# Tuning a nanobody against a Shewanella DUF2057 protein

The target is a DUF2057 family protein from Shewanella: MKSTIRFFTAITMSLATLGAHAATLTVGDNLMIESVNGKVVENQPATLGEGTHLVELRFSDRYYTNAGSSGTWVQSAPLFTQVTVTQNEVLQLATPELKTEADARQYVKQPRVLVSSDTGRNEQLQLNTQAQLMTQLLTRS

The starting binder is a nanobody of 112 residues: EVQLVESGGGLVQAGGSLRLSCVASGIDVETALLAWYRQPPGNERDWVATILNDLIFYADSVKGRFTVSRDNAKNTLYLQMNSLEPEDTATYYCWDRNGKIWGQGTLVTVSS

Backbone model:
């Protein structure tokens, strides 16, 4: 007596889960991710689909001086940059080294981030307030 | 005071099209950071699209089917929805990022 076992393999259409090829964005300790494409996020890591994204950052750090034992905070306005990512890329955005309150106050006047990634990117992105970004958009020719 | 008022929702068959409107006051749609969100029944709000002037971003689930546009003279933001599917059934909201203001929402029901 022989029993034949039939295997019905249900072909699962395990298709195309959105985000299956997502990139990951992190930022340095003095930065916070506030939103991506206008969607508010809980900081980092942020998951990005392939393509270009509008990333909103905030700079905030504390600096100690002789005048204040609890230190002084330096904070920026919300800052925007467009970040283009490829599938599965791991990106990090960081400020240059800011050792003093004076360095930080100068930095927030013209903020930039260093971009590094597992794909070997090593570049700089300008950060803009919404007003600065809007001026660029409205005055381009 | 910022106000956003959505309209244009309704019942539509799968494969159909619908255009939503968001009339804004207290802000200028040309320069505001505005977004469309949707809340499917029993679920959380999902991001759909964002516009900042000429910068427009879409969720992957709606790319190629949905289009955001605006009419500056009417201070109105639009969402054109084509090739609608039952999973697009949701209450659709307009949102102002800087004021953190939601509209009241407009219900879209896509039937098979």
């Amino acid at each position: 007596m022989k029993s034949t076992i039939r295997f019905f393999t249900a072909i699962t259409m395990s298709l195309a889960t959105l985000g299956a090829h997502a990139a990951t964005l992190t930022v340095g300790d003095n930065l916070m991710i506030e939103s991506v494409n206008g969607k508010v996020v809980e900081n980092q890591p942020a998951t990005l689909g392939e393509g270009t994204h509008l990333v909103e950052l905030r700079f905030s750090d504390r600096y100690y001086t002789n005048a204040g034992s609890s230190g002084t905070w330096v904070q920026s306005a919300p800052l925007f940059t467009q970040v283009t990512v490829t599938q599965n890329e791991v990106l990090q955005l960081a400020t240059p080294e800011l050792k003093t309150e004076a360095d930080a106050r100068q930095y927030v006047k013209q903020p930039r981030v260093l971009v590094s990634s597992d794909t070997g990117r090593n570049e700089q992105l300008q950060l803009n307030t919404q007003a600065q970004l809007m001026t660029q958009l409205l005055t381009r020719s | 005071e910022v106000q956003l008022v959505e309209s244009g929702g309704g019942l539509v068959q799968a494969g159909g099209s619908l255009r939503l409107s968001c009339v804004a006051s207290g802000i200028d749609v040309e320069t505001a950071l505005l977004a469309w969100y949707r809340q499917p029944p029993g679920n959380e709000r999902d991001w759909v699209a964002t516009i900042l002037n000429d910068l427009i971003f879409y969720a992957d689930s709606v790319k190629g089917r949905f289009t955001v546009s605006r009419d500056n003279a009417k201070n109105t933001l639009y969402l054109q929805m084509n090739s609608l599917e039952p999973e697009d059934t949701a209450t659709y909201y307009c949102w102002d990022r800087n004021g953190k203001i939601w509209g009241q929402g407009t219900l879209v029901t896509v039937s098979s």

The site on the target combines a largely hydrophobic helical stretch (Q130, L133, M134, L137, L138), strand residues (E34, S35, L54, E56, F80) and a loop from N37 to V40. The nanobody's CDR1 and CDR2 loops meet the helix, CDR2 and framework residue W47 meet the target loop, and CDR3 reaches target V40, E56 and Q130. Numbering is sequential along each chain, without an antibody scheme.

All structures and binding outcomes here are a computer model's predictions, not measurements. Each mutant is built on and compared with the best design so far, called the reference.

Mutant 1 makes the swaps N53A and R97K. Binder N53 rests on target M134 and L137, while R97 touches target V40 and forms a salt bridge with E56. Following these swaps, the target is predicted to be bound better, and this becomes the reference. A53 keeps both helix contacts, K97 keeps only the salt bridge, and binder L33 picks up target Q130. Removing an amide from a greasy patch may help, though neither swap is tested alone.

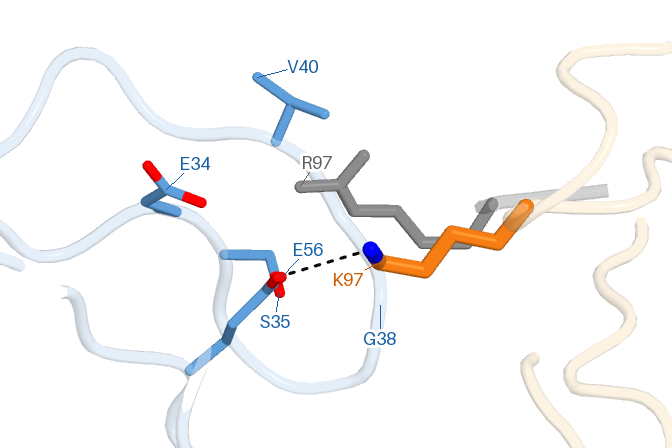
R97K near target E34, V40 and E56, with the old side chain gray, the new one orange and target residues blue. The close-ups each come from a single predicted structure, whose polar contacts are dashed; the description keeps to bonds found in a majority of the models.

Mutant 2 combines T50N and L55W. Binder T50 hydrogen-bonds to the backbone of target N37, and L55 lies against target Q82 and L137. If these swaps were made, binding would be expected to suffer badly. No reliable bound arrangement emerges, so crowding by the larger side chains is only a guess.

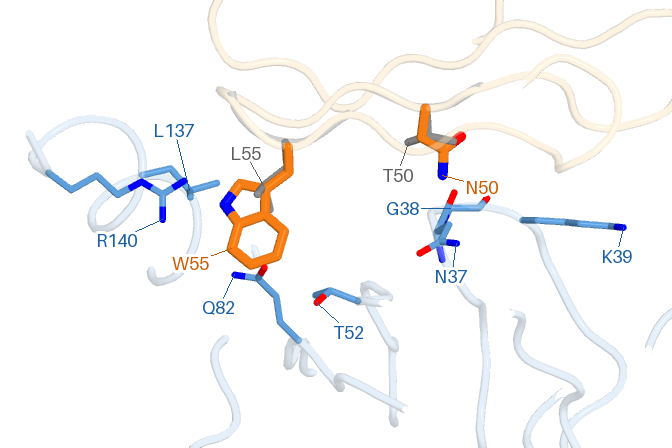
L55W and T50N laid onto the reference pose, near target N37, Q82 and L137.

Mutant 3 carries T50S and K97R. Binder T50 bonds to target N37, and K97 pairs with target E56. Against the reference, predicted binding is stronger, and both swaps are kept. S50 preserves the backbone hydrogen bond and touches target G38, R97 bridges to target E34 and E56 and regains V40, and binder T31 adds a backbone hydrogen bond to target Q130. Arginine's broad charged tip may suit the acidic strand, and serine may fit the loop more easily.

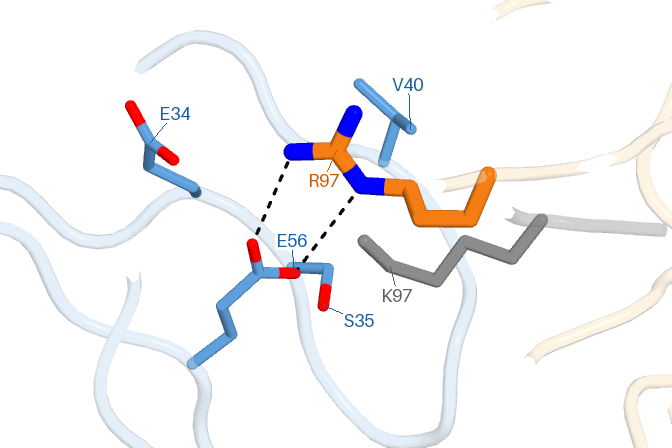
K97R beside target E34, S35, V40 and E56.

Mutant 4 brings S50N, L52H, D54Y and F57I. In that order, the old residues contact target N37; the helix at Q130, L133 and M134; R140, through a salt bridge; and N37 and L54. Following these swaps, the target is predicted to be bound far worse. The modelled complex is too uncertain to show which change matters.

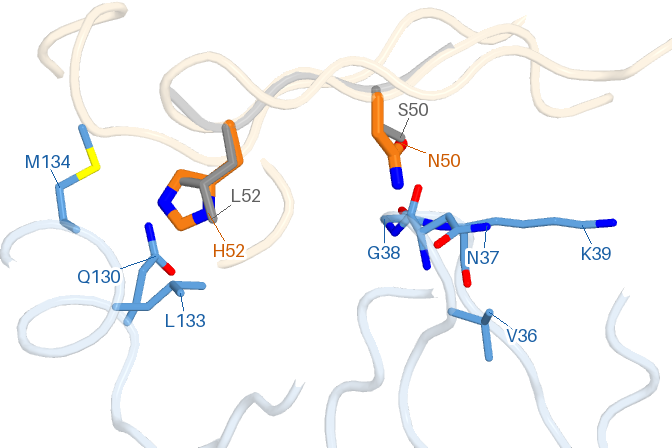
L52H and S50N laid onto the reference pose, near target N37, Q130, L133 and M134.

Mutant 5 pairs S50T with D54E. Binder S50 bonds to the backbone of target N37, and D54 pairs with target R140. With these swaps, predicted binding would be severely compromised. Both interactions survive, and several contacts appear, including binder E54 against target L137, although binder T31 loses its bond to target Q130. The contacts do not explain so large a drop.

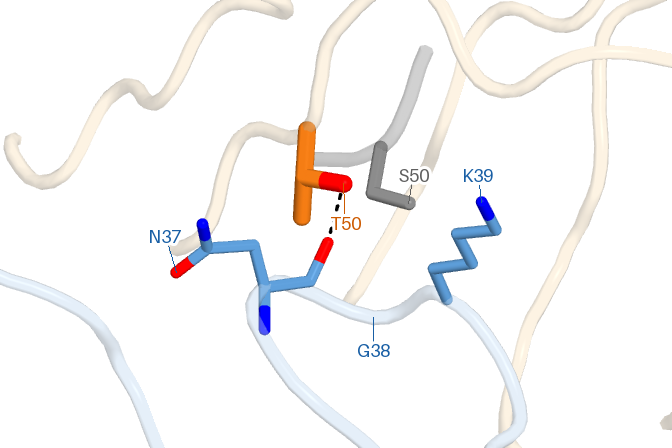
S50T beside target N37, G38 and K39.

Mutant 6 introduces L52R and F57K. Binder L52 sits on target Q130, L133 and M134, and F57 on target N37 and L54. Compared with the reference, predicted binding is far weaker. There is no dependable structure to inspect, but burying two charges on a mostly nonpolar surface is probably costly.

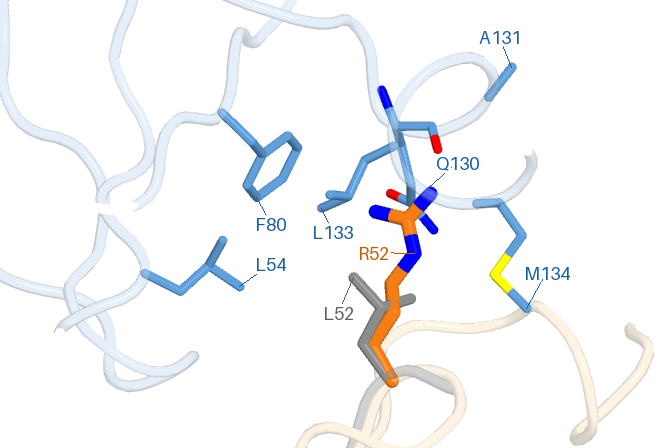
L52R laid onto the reference pose, near target F80, Q130, L133 and M134.

Mutant 7 makes T31N, L33F, A53M and I56T. Binder T31 contacts target Q130 and M134, L33 meets target F80, A53 touches target M134 and L137, and I56 has no lasting contact. Following these swaps, the target is predicted to be bound better, and all four enter the reference. N31 keeps the contacts of T31, F33 adds target G38 as binder S50 leaves it, and M53 extends to target L138, while T56 still has no steady partner. Fuller hydrophobic packing is a plausible reason, though no single swap can take the credit.

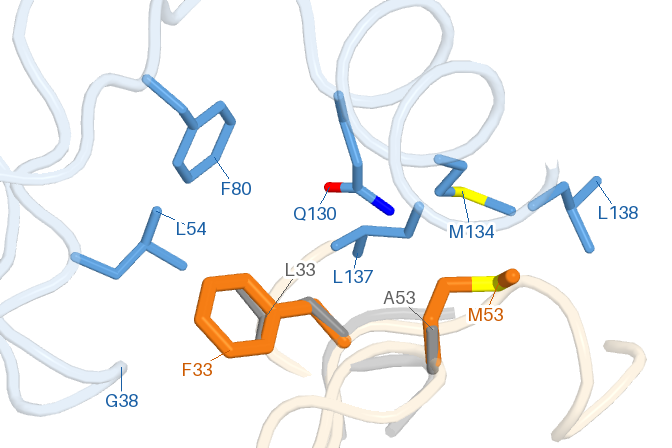
L33F and A53M among target G38, F80, M134, L137 and L138.

Mutant 8 combines L52N and L55R. Binder L52 now touches target Q130 and M134, and L55 touches target L137. If these swaps were made, binding would be expected to fall sharply. The model cannot place the nanobody with confidence, perhaps because polar side chains are poor partners for the helix's oily face.

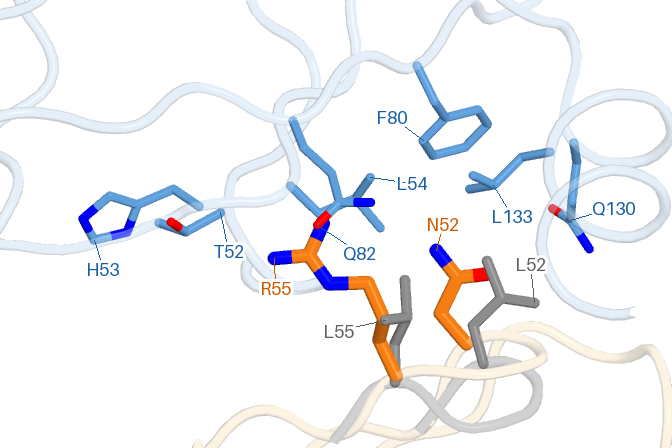
L55R and L52N laid onto the reference pose, near target L54, F80, Q82 and Q130.

Mutant 9 carries A32P and F57L. Binder A32 only grazes target Q130, while F57 leans on target N37 and L54. Against the reference, predicted binding is much weaker. No trustworthy complex results. Proline might distort CDR1, or leucine might fail to cover the surface that the ring does.

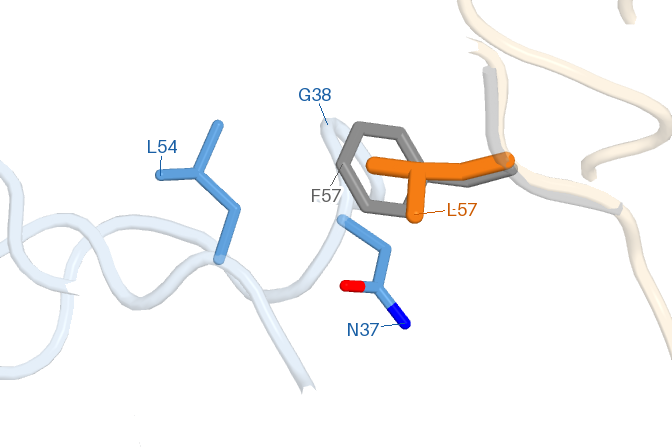
F57L laid onto the reference pose, near target N37, G38 and L54.

Mutant 10 pairs F33L with R97V. Binder F33 contacts target G38 and F80, and R97 bridges to target E56. Following these swaps, the target is predicted to be bound far worse. The new contacts cannot be read reliably. Since earlier references accommodate L33, the likelier cause is valine's inability to form the salt bridge.

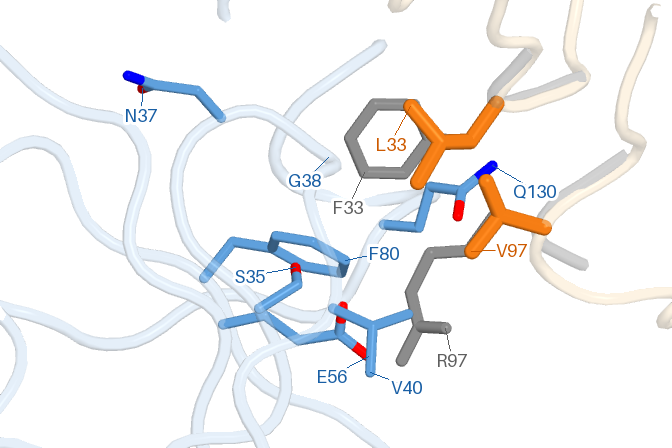
F33L and R97V laid onto the reference pose, near target G38, V40, E56 and F80.

Mutant 11 brings L52F and D54L. Binder L52 rests on target Q130 and M134, while D54 has no steady partner in this reference. With these swaps, predicted binding would be compromised. Yet F52 adds target L133 and L137, binder W95 gains target V40, and the new leucine makes no lasting contact. The contacts alone do not account for the loss.

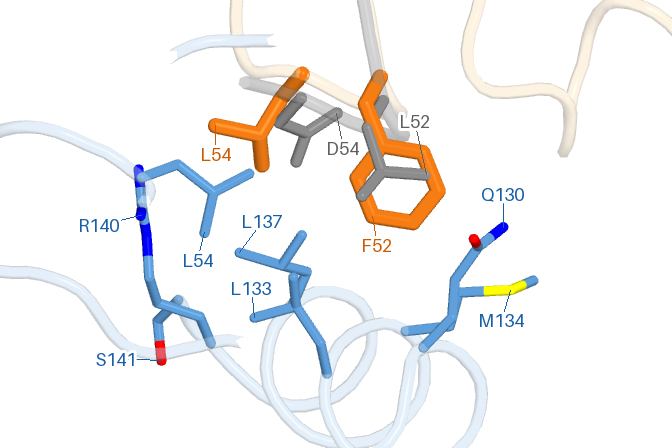
L52F and D54L near target Q130, L133, M134, L137 and R140.

Mutant 12 makes N31T, F33I, S50T and R97V. In order, the old residues engage target Q130 and M134; G38 and F80; the N37 backbone; and E56. Relative to the reference, predicted binding is far weaker. The nanobody's placement is uncertain, but sharing R97V with mutant 10 again suggests that the salt bridge matters.

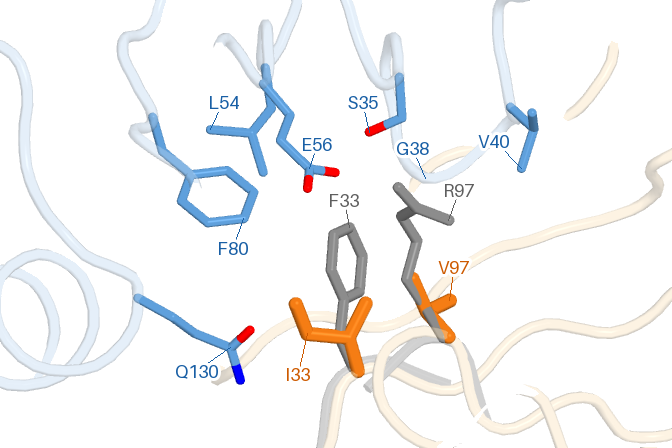
F33I and R97V laid onto the reference pose, near target G38, V40, E56 and F80.

Mutant 13 introduces F33E, S50Y, M53A and F57W. Binder F33, S50 and F57 together cover target N37, G38, L54 and F80, while M53 spans target M134, L137 and L138. Following these swaps, the target is expected to be bound much less well. No convincing complex appears. A charge beside target F80 and bulky rings against the loop could each be responsible.

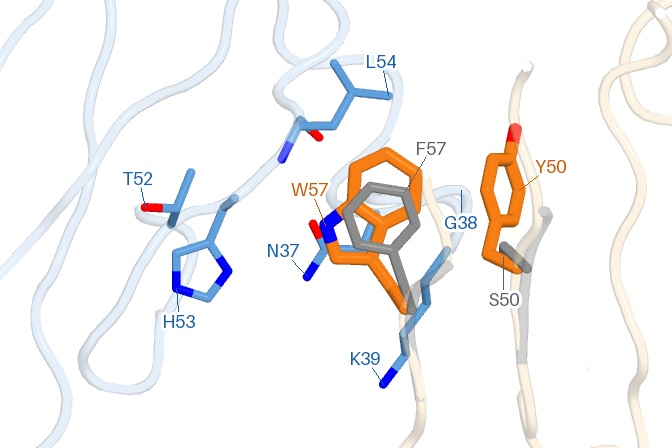
F57W and S50Y laid onto the reference pose, near target N37, G38, K39 and L54.

Mutant 14 combines N31F and L52W. Both old residues touch target M134 and Q130, with N31 reaching the latter through a backbone hydrogen bond. If these swaps were made, predicted binding would be badly impaired. F31 keeps target M134 but loses the bond, W52 spreads onto target L54 and L133, and binder D54 pairs with target R140. The lost bond or an awkward fit of the rings may outweigh those additions.

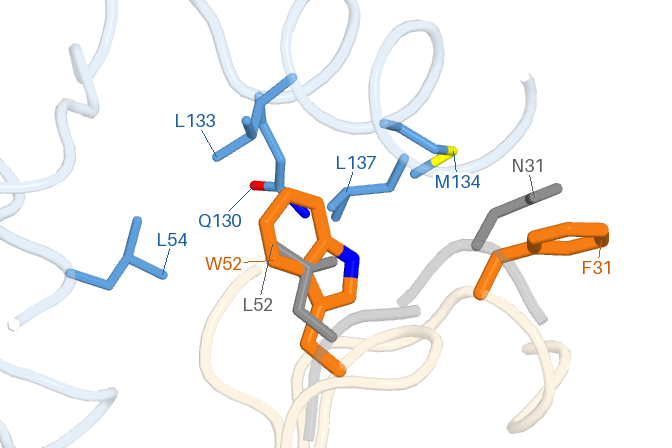
L52W and N31F near target L54, Q130, L133 and M134.

Mutant 15 carries L55I and N98K. Binder L55 touches target L137, and N98 hydrogen-bonds to target Q130. Against the reference, computed binding is far weaker. I55 still meets target L137, whereas K98 finds no steady partner. That points toward the missing hydrogen bond, although the swaps are not separated.

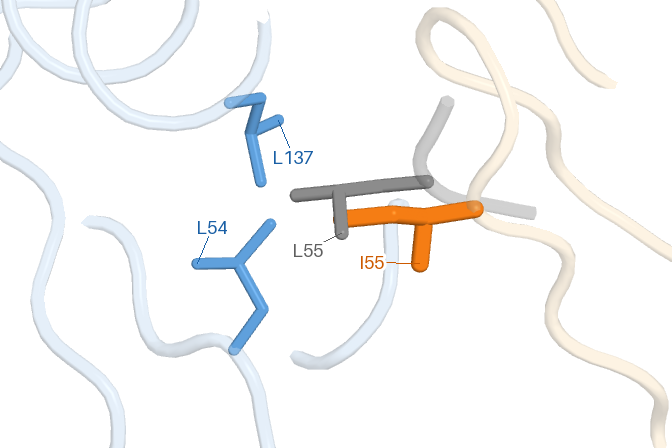
L55I beside target L54 and L137.

Mutant 16 pairs F33I with M53G. Binder F33 lies against target G38 and F80, and M53 against target M134, L137 and L138. Following these swaps, the target is predicted to be bound worse. I33 keeps target F80 but trades G38 for Q130, and G53 only brushes the helix. Binder N31 also loses target M134, and binder L52 loses target Q130, so thinner packing on the helix may be the cause despite new contacts with the loop.

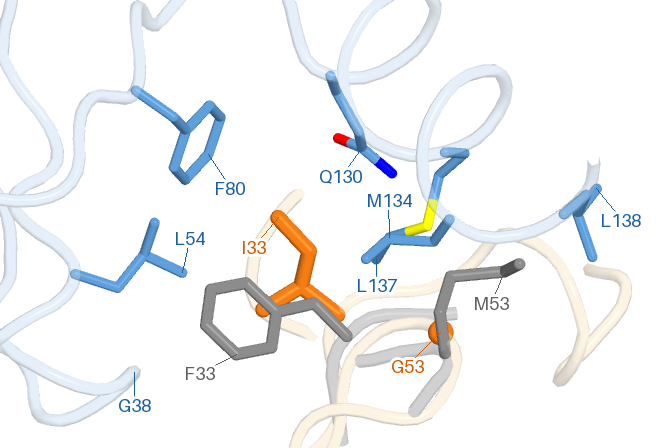
F33I and M53G among target G38, F80, M134, L137 and L138.

Mutant 17 makes N31T, F33L, S50N and L55F. In order, the old residues contact target Q130 and M134; G38 and F80; N37; and L137. With these swaps, binding would be expected to deteriorate greatly. The model settles on no clear arrangement. Every mutant with binder N50 fares this way, hinting at a poor fit against the loop, though it always comes with other swaps.

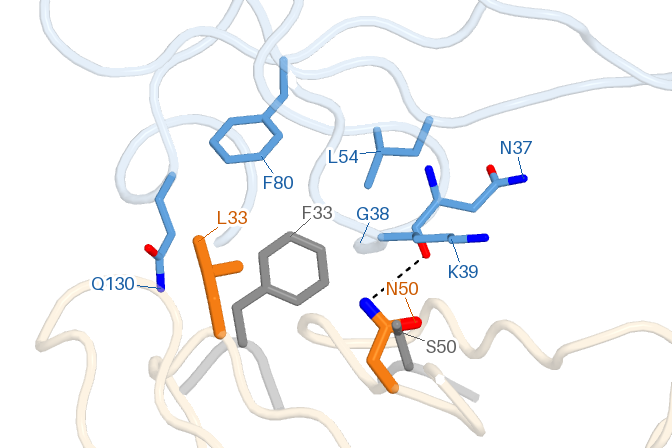
F33L and S50N near target N37, G38, K39 and F80.

Mutant 18 combines F33I and M53A. Binder F33 touches target G38 and F80, while M53 covers target M134, L137 and L138. Compared with the reference, predicted binding is weaker. I33 again meets target F80 and Q130, and A53 reaches only target L137. As in mutant 16, the smaller pair seems to fill the site less well.

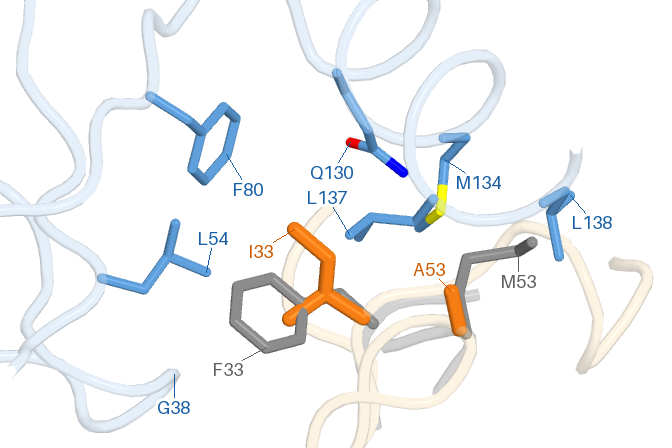
F33I and M53A among target G38, F80, Q130, M134 and L137.

The best design is mutant 7, which is predicted to bind far better than the start and has a confidently modelled interface. It differs from the start by T31N, L33F, T50S, N53M and I56T.

Its sequence is: EVQLVESGGGLVQAGGSLRLSCVASGIDVENAFLAWYRQPPGNERDWVASILMDLTFYADSVKGRFTVSRDNAKNTLYLQMNSLEPEDTATYYCWDRNGKIWGQGTLVTVSS

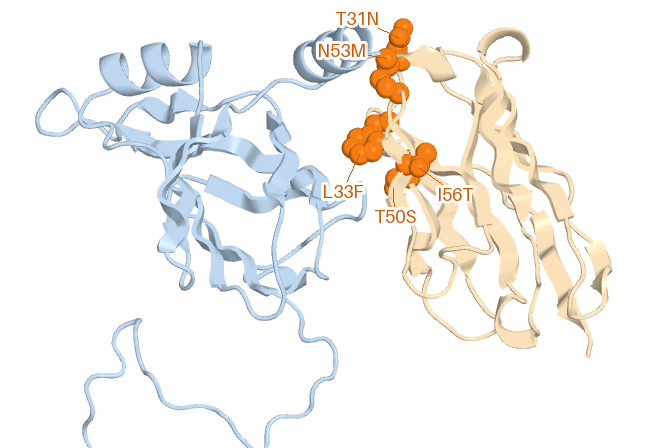
The final complex, with the target pale blue, the binder pale orange and the side chains that differ from the start as orange spheres.

For this target, the predictions favor well-fitted hydrophobic packing supported by a few polar contacts. On the binder, that means an aromatic F33 against target G38 and F80, a long M53 reaching along the helix to target L138, leucines at 52 and 55 on the same helix, and the rings of W47 and F57 beside target N37. The favored polar set is a small S50 bonding to the backbone of target N37, a positive residue at 97 facing target E56, and hydrogen bonds from binder positions 31 and 98 to target Q130.

Because the swaps always come in groups, the warnings about single positions are inferences. The predictions disfavor polar or aromatic replacements at binder position 52, charges at 33, 55 or 57, anything larger than serine at 50, shrinking 33 and 53 together, and giving up the polar contacts at 97 or 98. They favor side chains matched to the available space over larger ones that simply touch more of the target.